The starting design is a 67-residue minibinder that sits against a YukD-family type VII secretion protein, pairing one of its strands with a target strand and laying its sheet over a target helix. Nothing here has been assayed: every structure and every effect on binding is a model's prediction.

Target sequence: MNKRTSIGIGLHVSNQIIDLQIPNQVSVARLKELLLESFELLSIRLPASFELIVLNKPIHLADNQLIADYPLGNGDQLVVKEIVKETHG

Starting binder sequence: PLPPGWRPVTVLFRKRDPRRPGHFLLLPLEFVLDAEGRIVDRFALAERSVSAAELAAIDDEILFLAD

On the binder's first strand, Leu12 and Arg14 make backbone hydrogen bonds with target Gln21 and Asp19. Between them, Phe13 nestles among target Ile18, Leu20, Ser38, Phe39 and Leu42. Leu27, Leu29 and Phe31 of the second strand cover the target helix from Leu34 to Leu42, while Arg42 of the third forms a salt bridge with target Glu37. The binder's own helix brings Ile62 against target Gln21 and Leu63 against target Arg4 and Asn74. Each variant is built on the current lead, initially this design.

## Variant 1

The L29W/L63W/D67V variant is assessed first, and its predicted binding is far weaker than that of the current lead. Binder Leu29 normally rests on target Ser38 and Leu42, and Leu63 on Arg4 and Asn74, while Asp67 has no lasting partner. The variant cannot be placed reliably on the target. Tryptophan may be too bulky for either leucine site, but the effects cannot be separated.

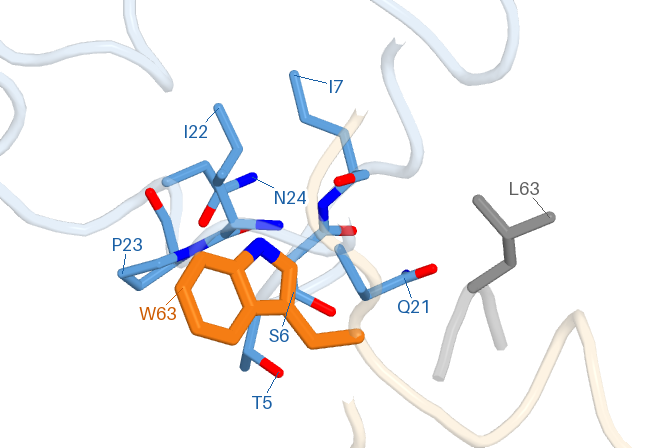
L63W near target Thr5, Ser6 and Gln21, with the old side chain gray, the new one orange and target residues blue. These views use one predicted model apiece and draw its polar contacts as dashes; a bond that most other predictions lack is treated as absent in the text.

## Variant 2

In the L27P/E36H/I62M variant, predicted recognition of the target is far poorer. In the lead, binder Leu27 lies against target Leu42, Ile62 meets Gln21, and Glu36 only grazes Arg30. No dependable binding mode emerges after the change. Proline is a plausible cause, since it lacks a backbone NH and tends to distort strands.

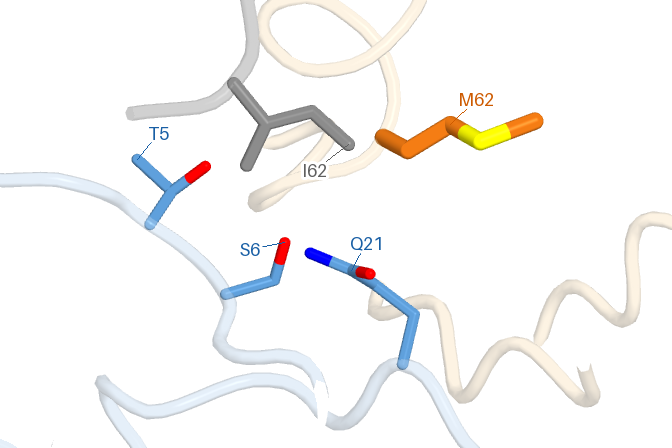
I62M beside target Thr5, Ser6 and Gln21.

## Variant 3

For R14P/R42K/L63Q, computed affinity is lower than the current lead's. Proline at binder position 14 gives up both the backbone pairing with target Asp19 and the hydrogen bond to Gln21. Gln63 only brushes target Asn74, losing the leucine's packing. Lys42 keeps the salt bridge to target Glu37 and adds Glu40, and binder Phe64 reaches target Gly8, but these gains apparently fail to offset the losses.

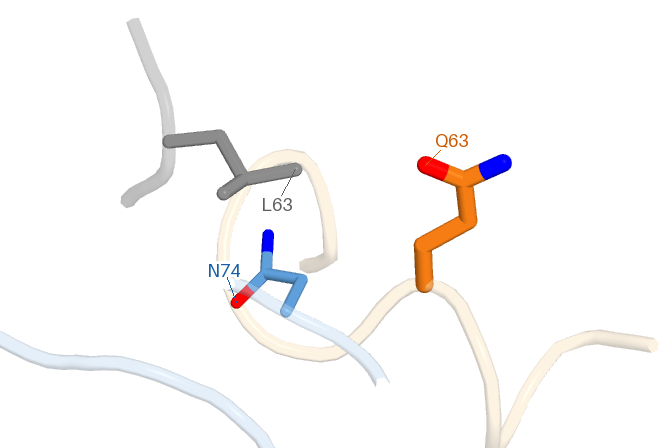
L63Q beside target Asn74.

## Variant 4

The modelled interaction of R7V/A66G keeps about the strength of the current lead. Valine drops the hydrogen bond from binder Arg7 to the backbone of target Gln25, and glycine loses Ala66's faint contact with target Asn2. Both contacts therefore seem dispensable. With no gain, the substitutions are not carried forward.

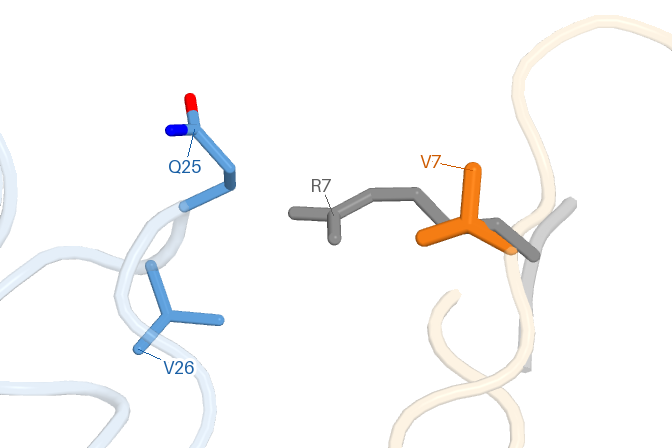
R7V with target Gln25 and Val26.

## Variant 5

The binder receives L33R/A66L, and the predicted outcome is a steep decline in binding. Binder Leu33 originally leans on target Arg30, whereas Ala66 hardly reaches the target. The variant's position is uncertain. Placing one arginine beside another could cause repulsion, although the larger side chain at position 66 may also contribute.

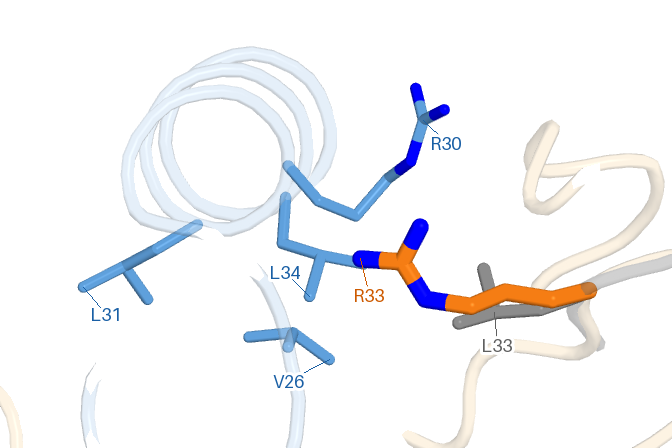
L33R among target Val26, Arg30, Leu31 and Leu34.

## Variant 6

Here V9M/R14M/F31V is assessed, and its computed binding is much weaker than the current lead's. In the lead, binder Val9 contacts target Pro23 and Leu34, Arg14 bonds to Asp19 and Gln21, and Phe31 spans Leu34, Glu37, Ser38 and Leu41. The variant yields no trustworthy complex. Valine probably covers less of the helix than the ring does, and methionine lacks arginine's polar tip, but no single substitution can be blamed.

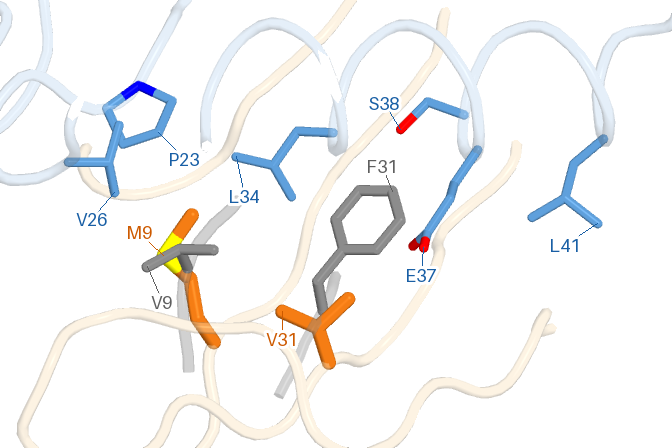
F31V and V9M with target Pro23, Leu34, Glu37, Ser38 and Leu41.

## Variant 7

With L29Y/D59Q, recognition of the target is expected to be far poorer. Tyrosine replaces the binder leucine lying on target Ser38 and Leu42, and glutamine replaces an aspartate that skims target Gln21. The new contacts cannot be read with confidence. As with tryptophan, an aromatic ring may fit poorly at position 29, though D59Q is not ruled out.

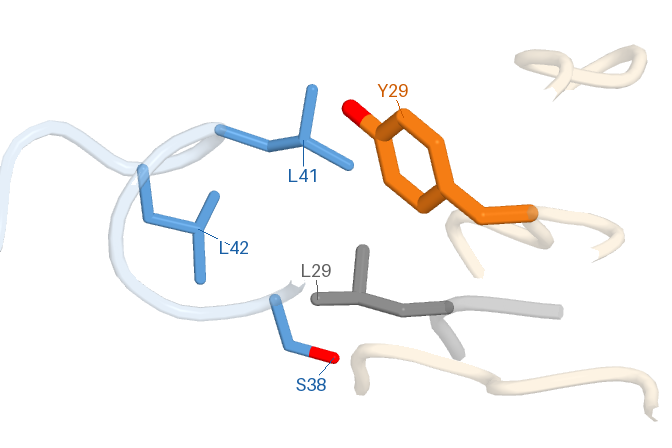
L29Y with target Ser38, Leu41 and Leu42.

## Variant 8

Variant V11A/L27V/L29V has a far lower predicted affinity than the current lead. Binder Val11 lightly touches target Leu20 through Pro23, Leu34 and Ser38, while Leu27 and Leu29 share target Leu42. With all three shortened, the binder finds no well-defined seat. The combined loss of hydrophobic bulk may be responsible, which need not mean that each substitution is harmful.

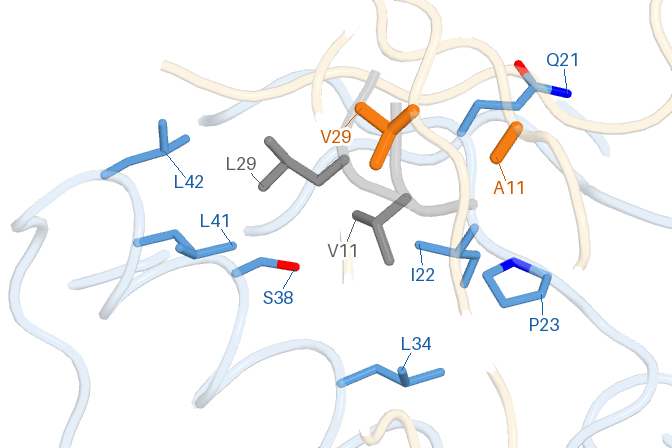
V11A and L29V near target Gln21, Pro23, Leu34, Ser38 and Leu42.

## Variant 9

The interaction made by F31D/D67A is predicted to lose much strength against the current lead. Binder Phe31 lies across the target helix, while Asp67 has no stable contact, and the variant's placement is unresolved. F31D is the likelier cause, because it uncovers target Leu34 and Leu41 and would put a negative charge near Glu37.

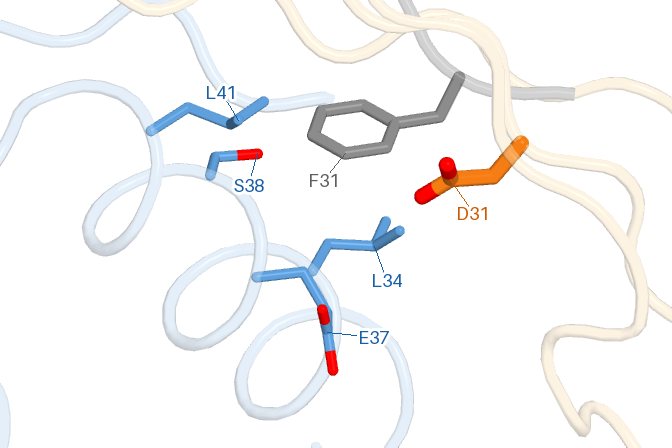
F31D with target Leu34, Glu37, Ser38 and Leu41.

## Variant 10

Introducing L12H/L29F/E36D brings a large decline in modelled binding. In the lead, binder Leu12 both pairs with and leans against target Gln21, Leu29 meets Ser38 and Leu42, and Glu36 just reaches Arg30. No reliable arrangement is found for the variant. Another aromatic at position 29 fits the idea of limited room, but histidine could equally disturb the packing at Gln21.

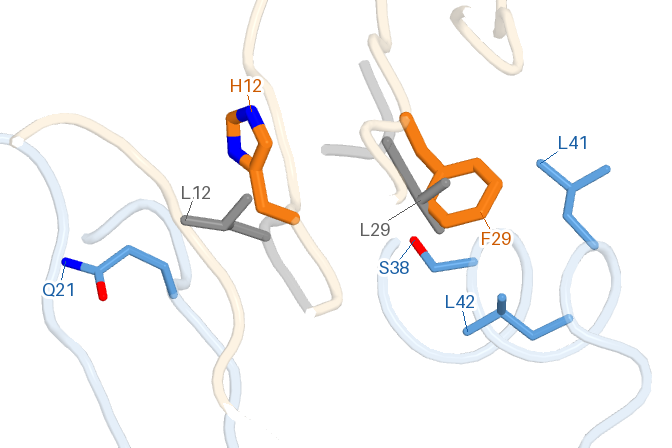
L29F and L12H with target Gln21, Ser38, Leu41 and Leu42.

## Variant 11

The variant assessed here is F43R/F64R/D67Q, and its predicted binding is stronger than the current lead's. None of the three original binder residues holds a steady contact. Afterwards, Arg43 grazes target Leu41, Gln67 grazes target Met1 and Asn2, and Arg64 still has no regular partner. These contacts do not explain the gain, which might instead reflect a more positive, less greasy surface. All three substitutions are carried forward in the new lead.

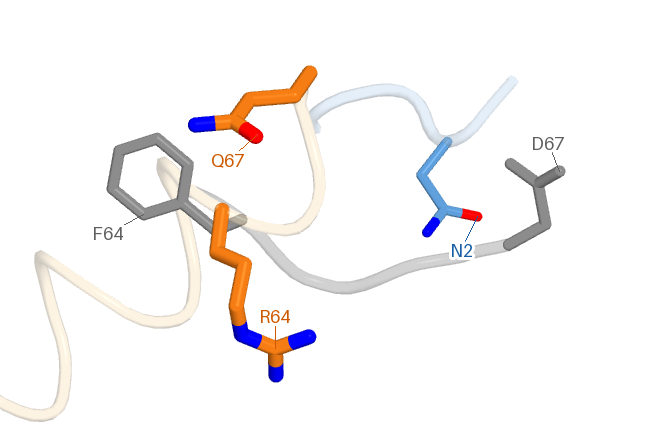
D67Q and F64R, shown with target Asn2.

## Variant 12

In V11R/L33M/L65T, computed recognition of the target is much poorer. Binder Val11 sits lightly between the target's strand and helix, Leu33 now only brushes target Val26, and Leu65 makes no consistent contact. The variant has no convincing docked position. A long, charged arginine probably fits badly among target Leu20, Pro23 and Leu34, though it is not tested alone.

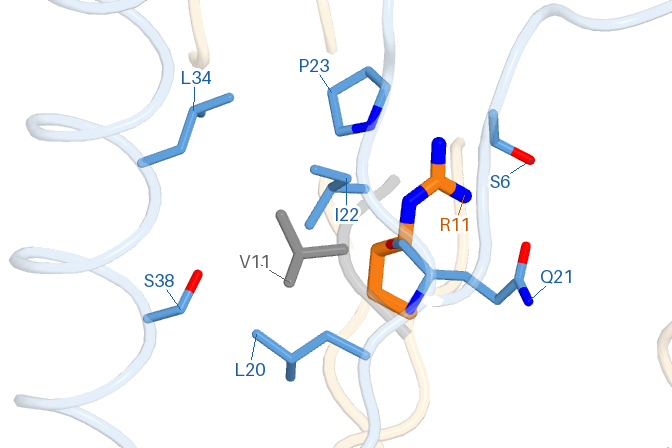
V11R among target Leu20, Gln21, Pro23, Leu34 and Ser38.

## Variant 13

For D59I/L63D, predicted affinity is far higher than the current lead's. In that lead, binder Leu63 only skims target Arg4 and Asn74. Asp63 instead forms a salt bridge with Arg4, packs against Arg4 and Thr5, and hydrogen-bonds to the backbones and side chains of Thr5 and Ser6. A carboxylate seems well suited to this cluster of positive charge and hydrogen-bond donors.

Binder Ile59 also settles against target Gln21, which Asp59 hardly reached, and Gln67 gains a hydrogen bond to the backbone of target Lys3. The two substitutions share the credit, and this variant becomes the lead.

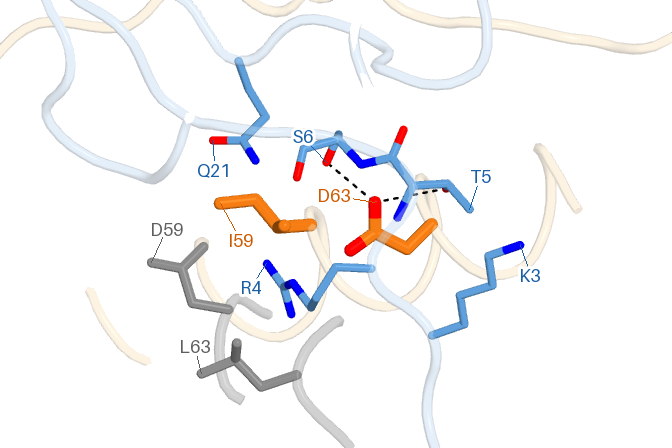
L63D and D59I with target Lys3, Arg4, Thr5, Ser6 and Gln21.

## Variant 14

The interaction made by E36I/R38M/D60E is expected to keep roughly the strength of the current lead. Binder loop positions 36 and 38 only graze target Arg30, before and after. Glu60 loses the salt bridge that Asp60 makes with target Arg4, and Asp63 loses its own as well. This suggests that those charge pairs are not essential. The lead is unchanged.

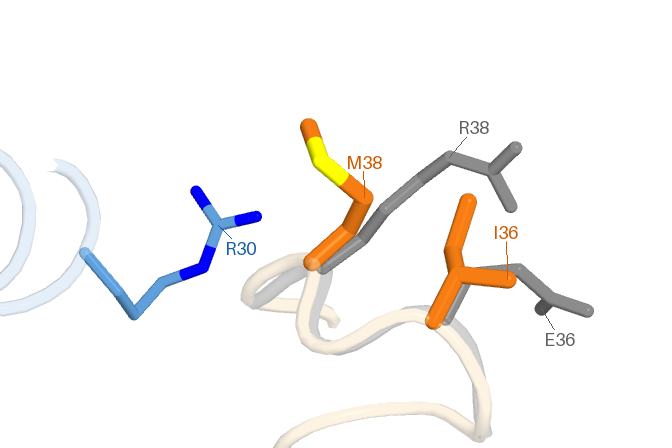
E36I and R38M beside target Arg30.

## Variant 15

The binder is changed by V9M/F31D, and predicted binding declines sharply. Binder Val9 and Phe31 both rest on target Leu34, with Val9 also on Pro23 and Phe31 on Glu37 and Ser38. The variant cannot be positioned with confidence. Each substitution has appeared in an earlier poor variant, so either may matter, although an acid beside Glu37 is the more obvious mismatch.

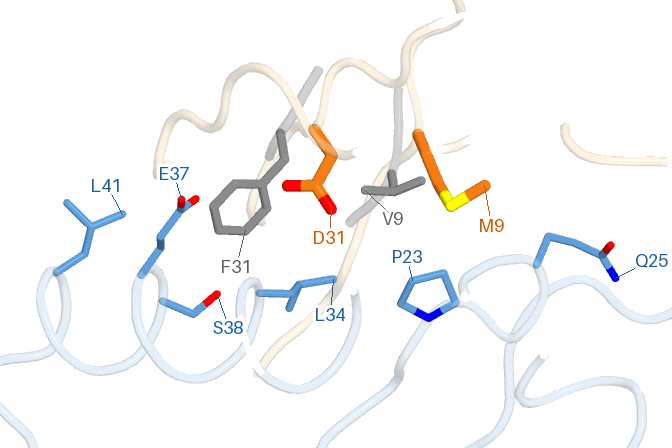
F31D and V9M near target Pro23, Leu34, Glu37 and Ser38.

## Variant 16

R7I/F13D/L33D is assessed next, and its modelled binding is far weaker than the current lead's. Of binder Phe13's partners, Asp13 retains only target Leu42, losing Ile18, Leu20, Ser38 and Phe39. Ile7 drops the bond to target Gln25, a loss tolerated earlier. Asp33 gains a salt bridge with target Arg30, and other binder residues add packing at target Glu37 and Leu41. Removing the ring from its largely hydrophobic pocket probably outweighs these gains.

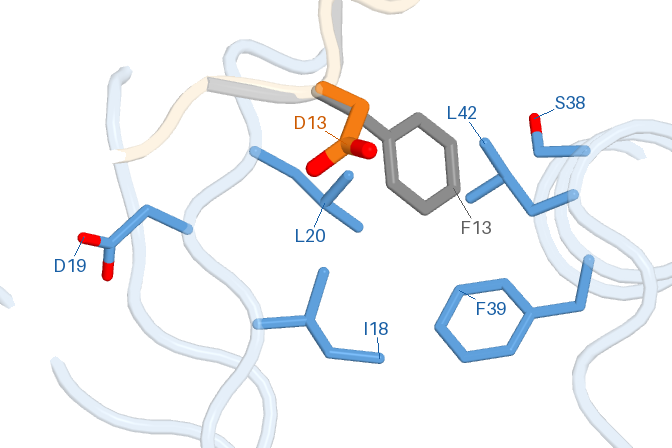
F13D among target Ile18, Leu20, Ser38, Phe39 and Leu42.

## Variant 17

In T10V/L29V/E54T, predicted recognition of the target is essentially intact. Binder Val29 keeps the leucine's contacts with target Ser38 and Leu42. Position 10 still skims target Gln21 through Pro23, and position 54 remains unengaged, while Asp63 loses its packing against target Thr5. A smaller aliphatic residue thus seems acceptable at 29, which points toward V11A, L27V or their combination with L29V to explain variant 8. The lead stays as it is.

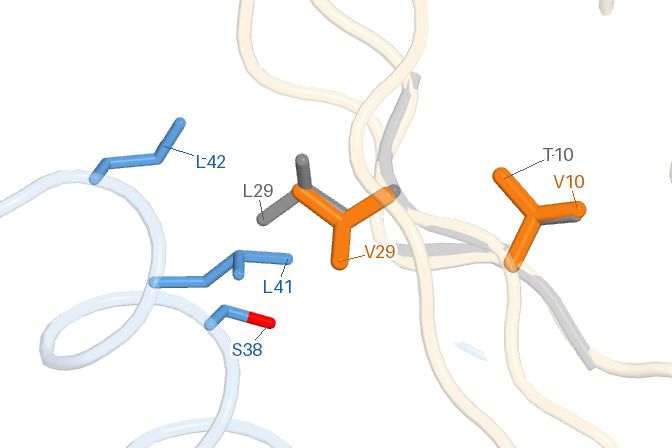
L29V and T10V, shown with target Ser38, Leu41 and Leu42.

## Variant 18

Variant A44D/D63G/Q67D has a much lower computed affinity than the current lead. Binder Gly63 keeps only a backbone hydrogen bond to target Thr5, losing the rest of the aspartate's network. Asp67 loses the bond to target Lys3, and Arg42 its salt bridge to target Glu40. Position 44 grazes target Leu41 either way. The result supports a major role for the Asp63 side chain without isolating it.

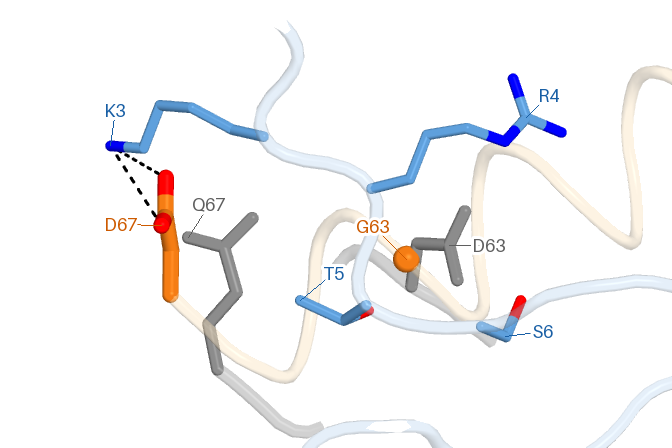
D63G and Q67D with target Lys3, Arg4, Thr5 and Ser6.

## Variant 19

The predicted interaction of R38N/A66S is about as strong as the current lead's. Binder Asn38 hydrogen-bonds to target Arg30, which Arg38 only brushed, and position 66 stays in slight contact with target Thr5. The added bond brings no clear benefit, perhaps because water competes for it, and neither substitution is kept.

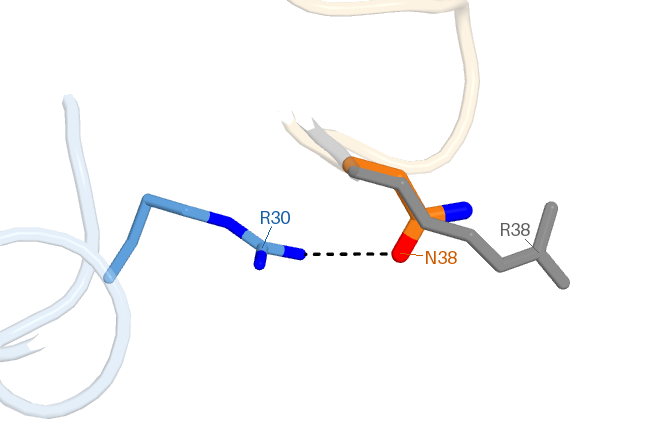
R38N beside target Arg30.

## The resulting design

The best design overall is variant 13, which carries F43R/D59I/L63D/F64R/D67Q relative to the start. It is predicted to bind far better than the starting design, and its interface is modelled with confidence.

Final binder sequence: PLPPGWRPVTVLFRKRDPRRPGHFLLLPLEFVLDAEGRIVDRRALAERSVSAAELAAIIDEIDRLAQ

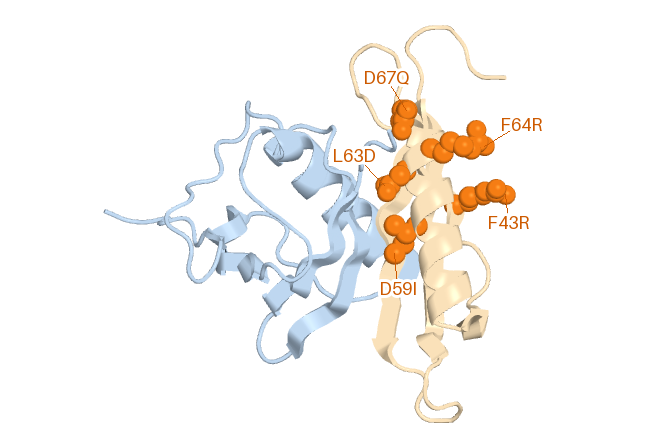
The whole final complex, with the target pale blue, the binder pale orange and side chains that differ from the start as orange spheres.

## What this target wants

The predictions favor a binder that pairs with the target's strand and covers the neighboring hydrophobic surface. Since substitutions come in groups, the preferences at single positions are inferences. Binder positions 12 and 14 need backbones able to bond with target Gln21 and Asp19. Large hydrophobic rings suit 13 and 31, valine suits 9 and 11, leucine suits 27, and leucine or valine serves at 29. A basic residue at 42 complements target Glu37 and Glu40.

The target's N-terminal segment calls for polar partners, above all aspartate at binder position 63 for Arg4, Thr5 and Ser6. The favored design combines it with isoleucine at 59 against target Gln21 and glutamine at 67 reaching Lys3. Binder positions 7, 36 and 38 appear more forgiving.

The predictions argue against proline in the contacting strands, charged residues at 11, 13 or 31, aromatics at 29, arginine at 33 facing target Arg30, and shrinking several of the sheet's hydrophobic side chains at once.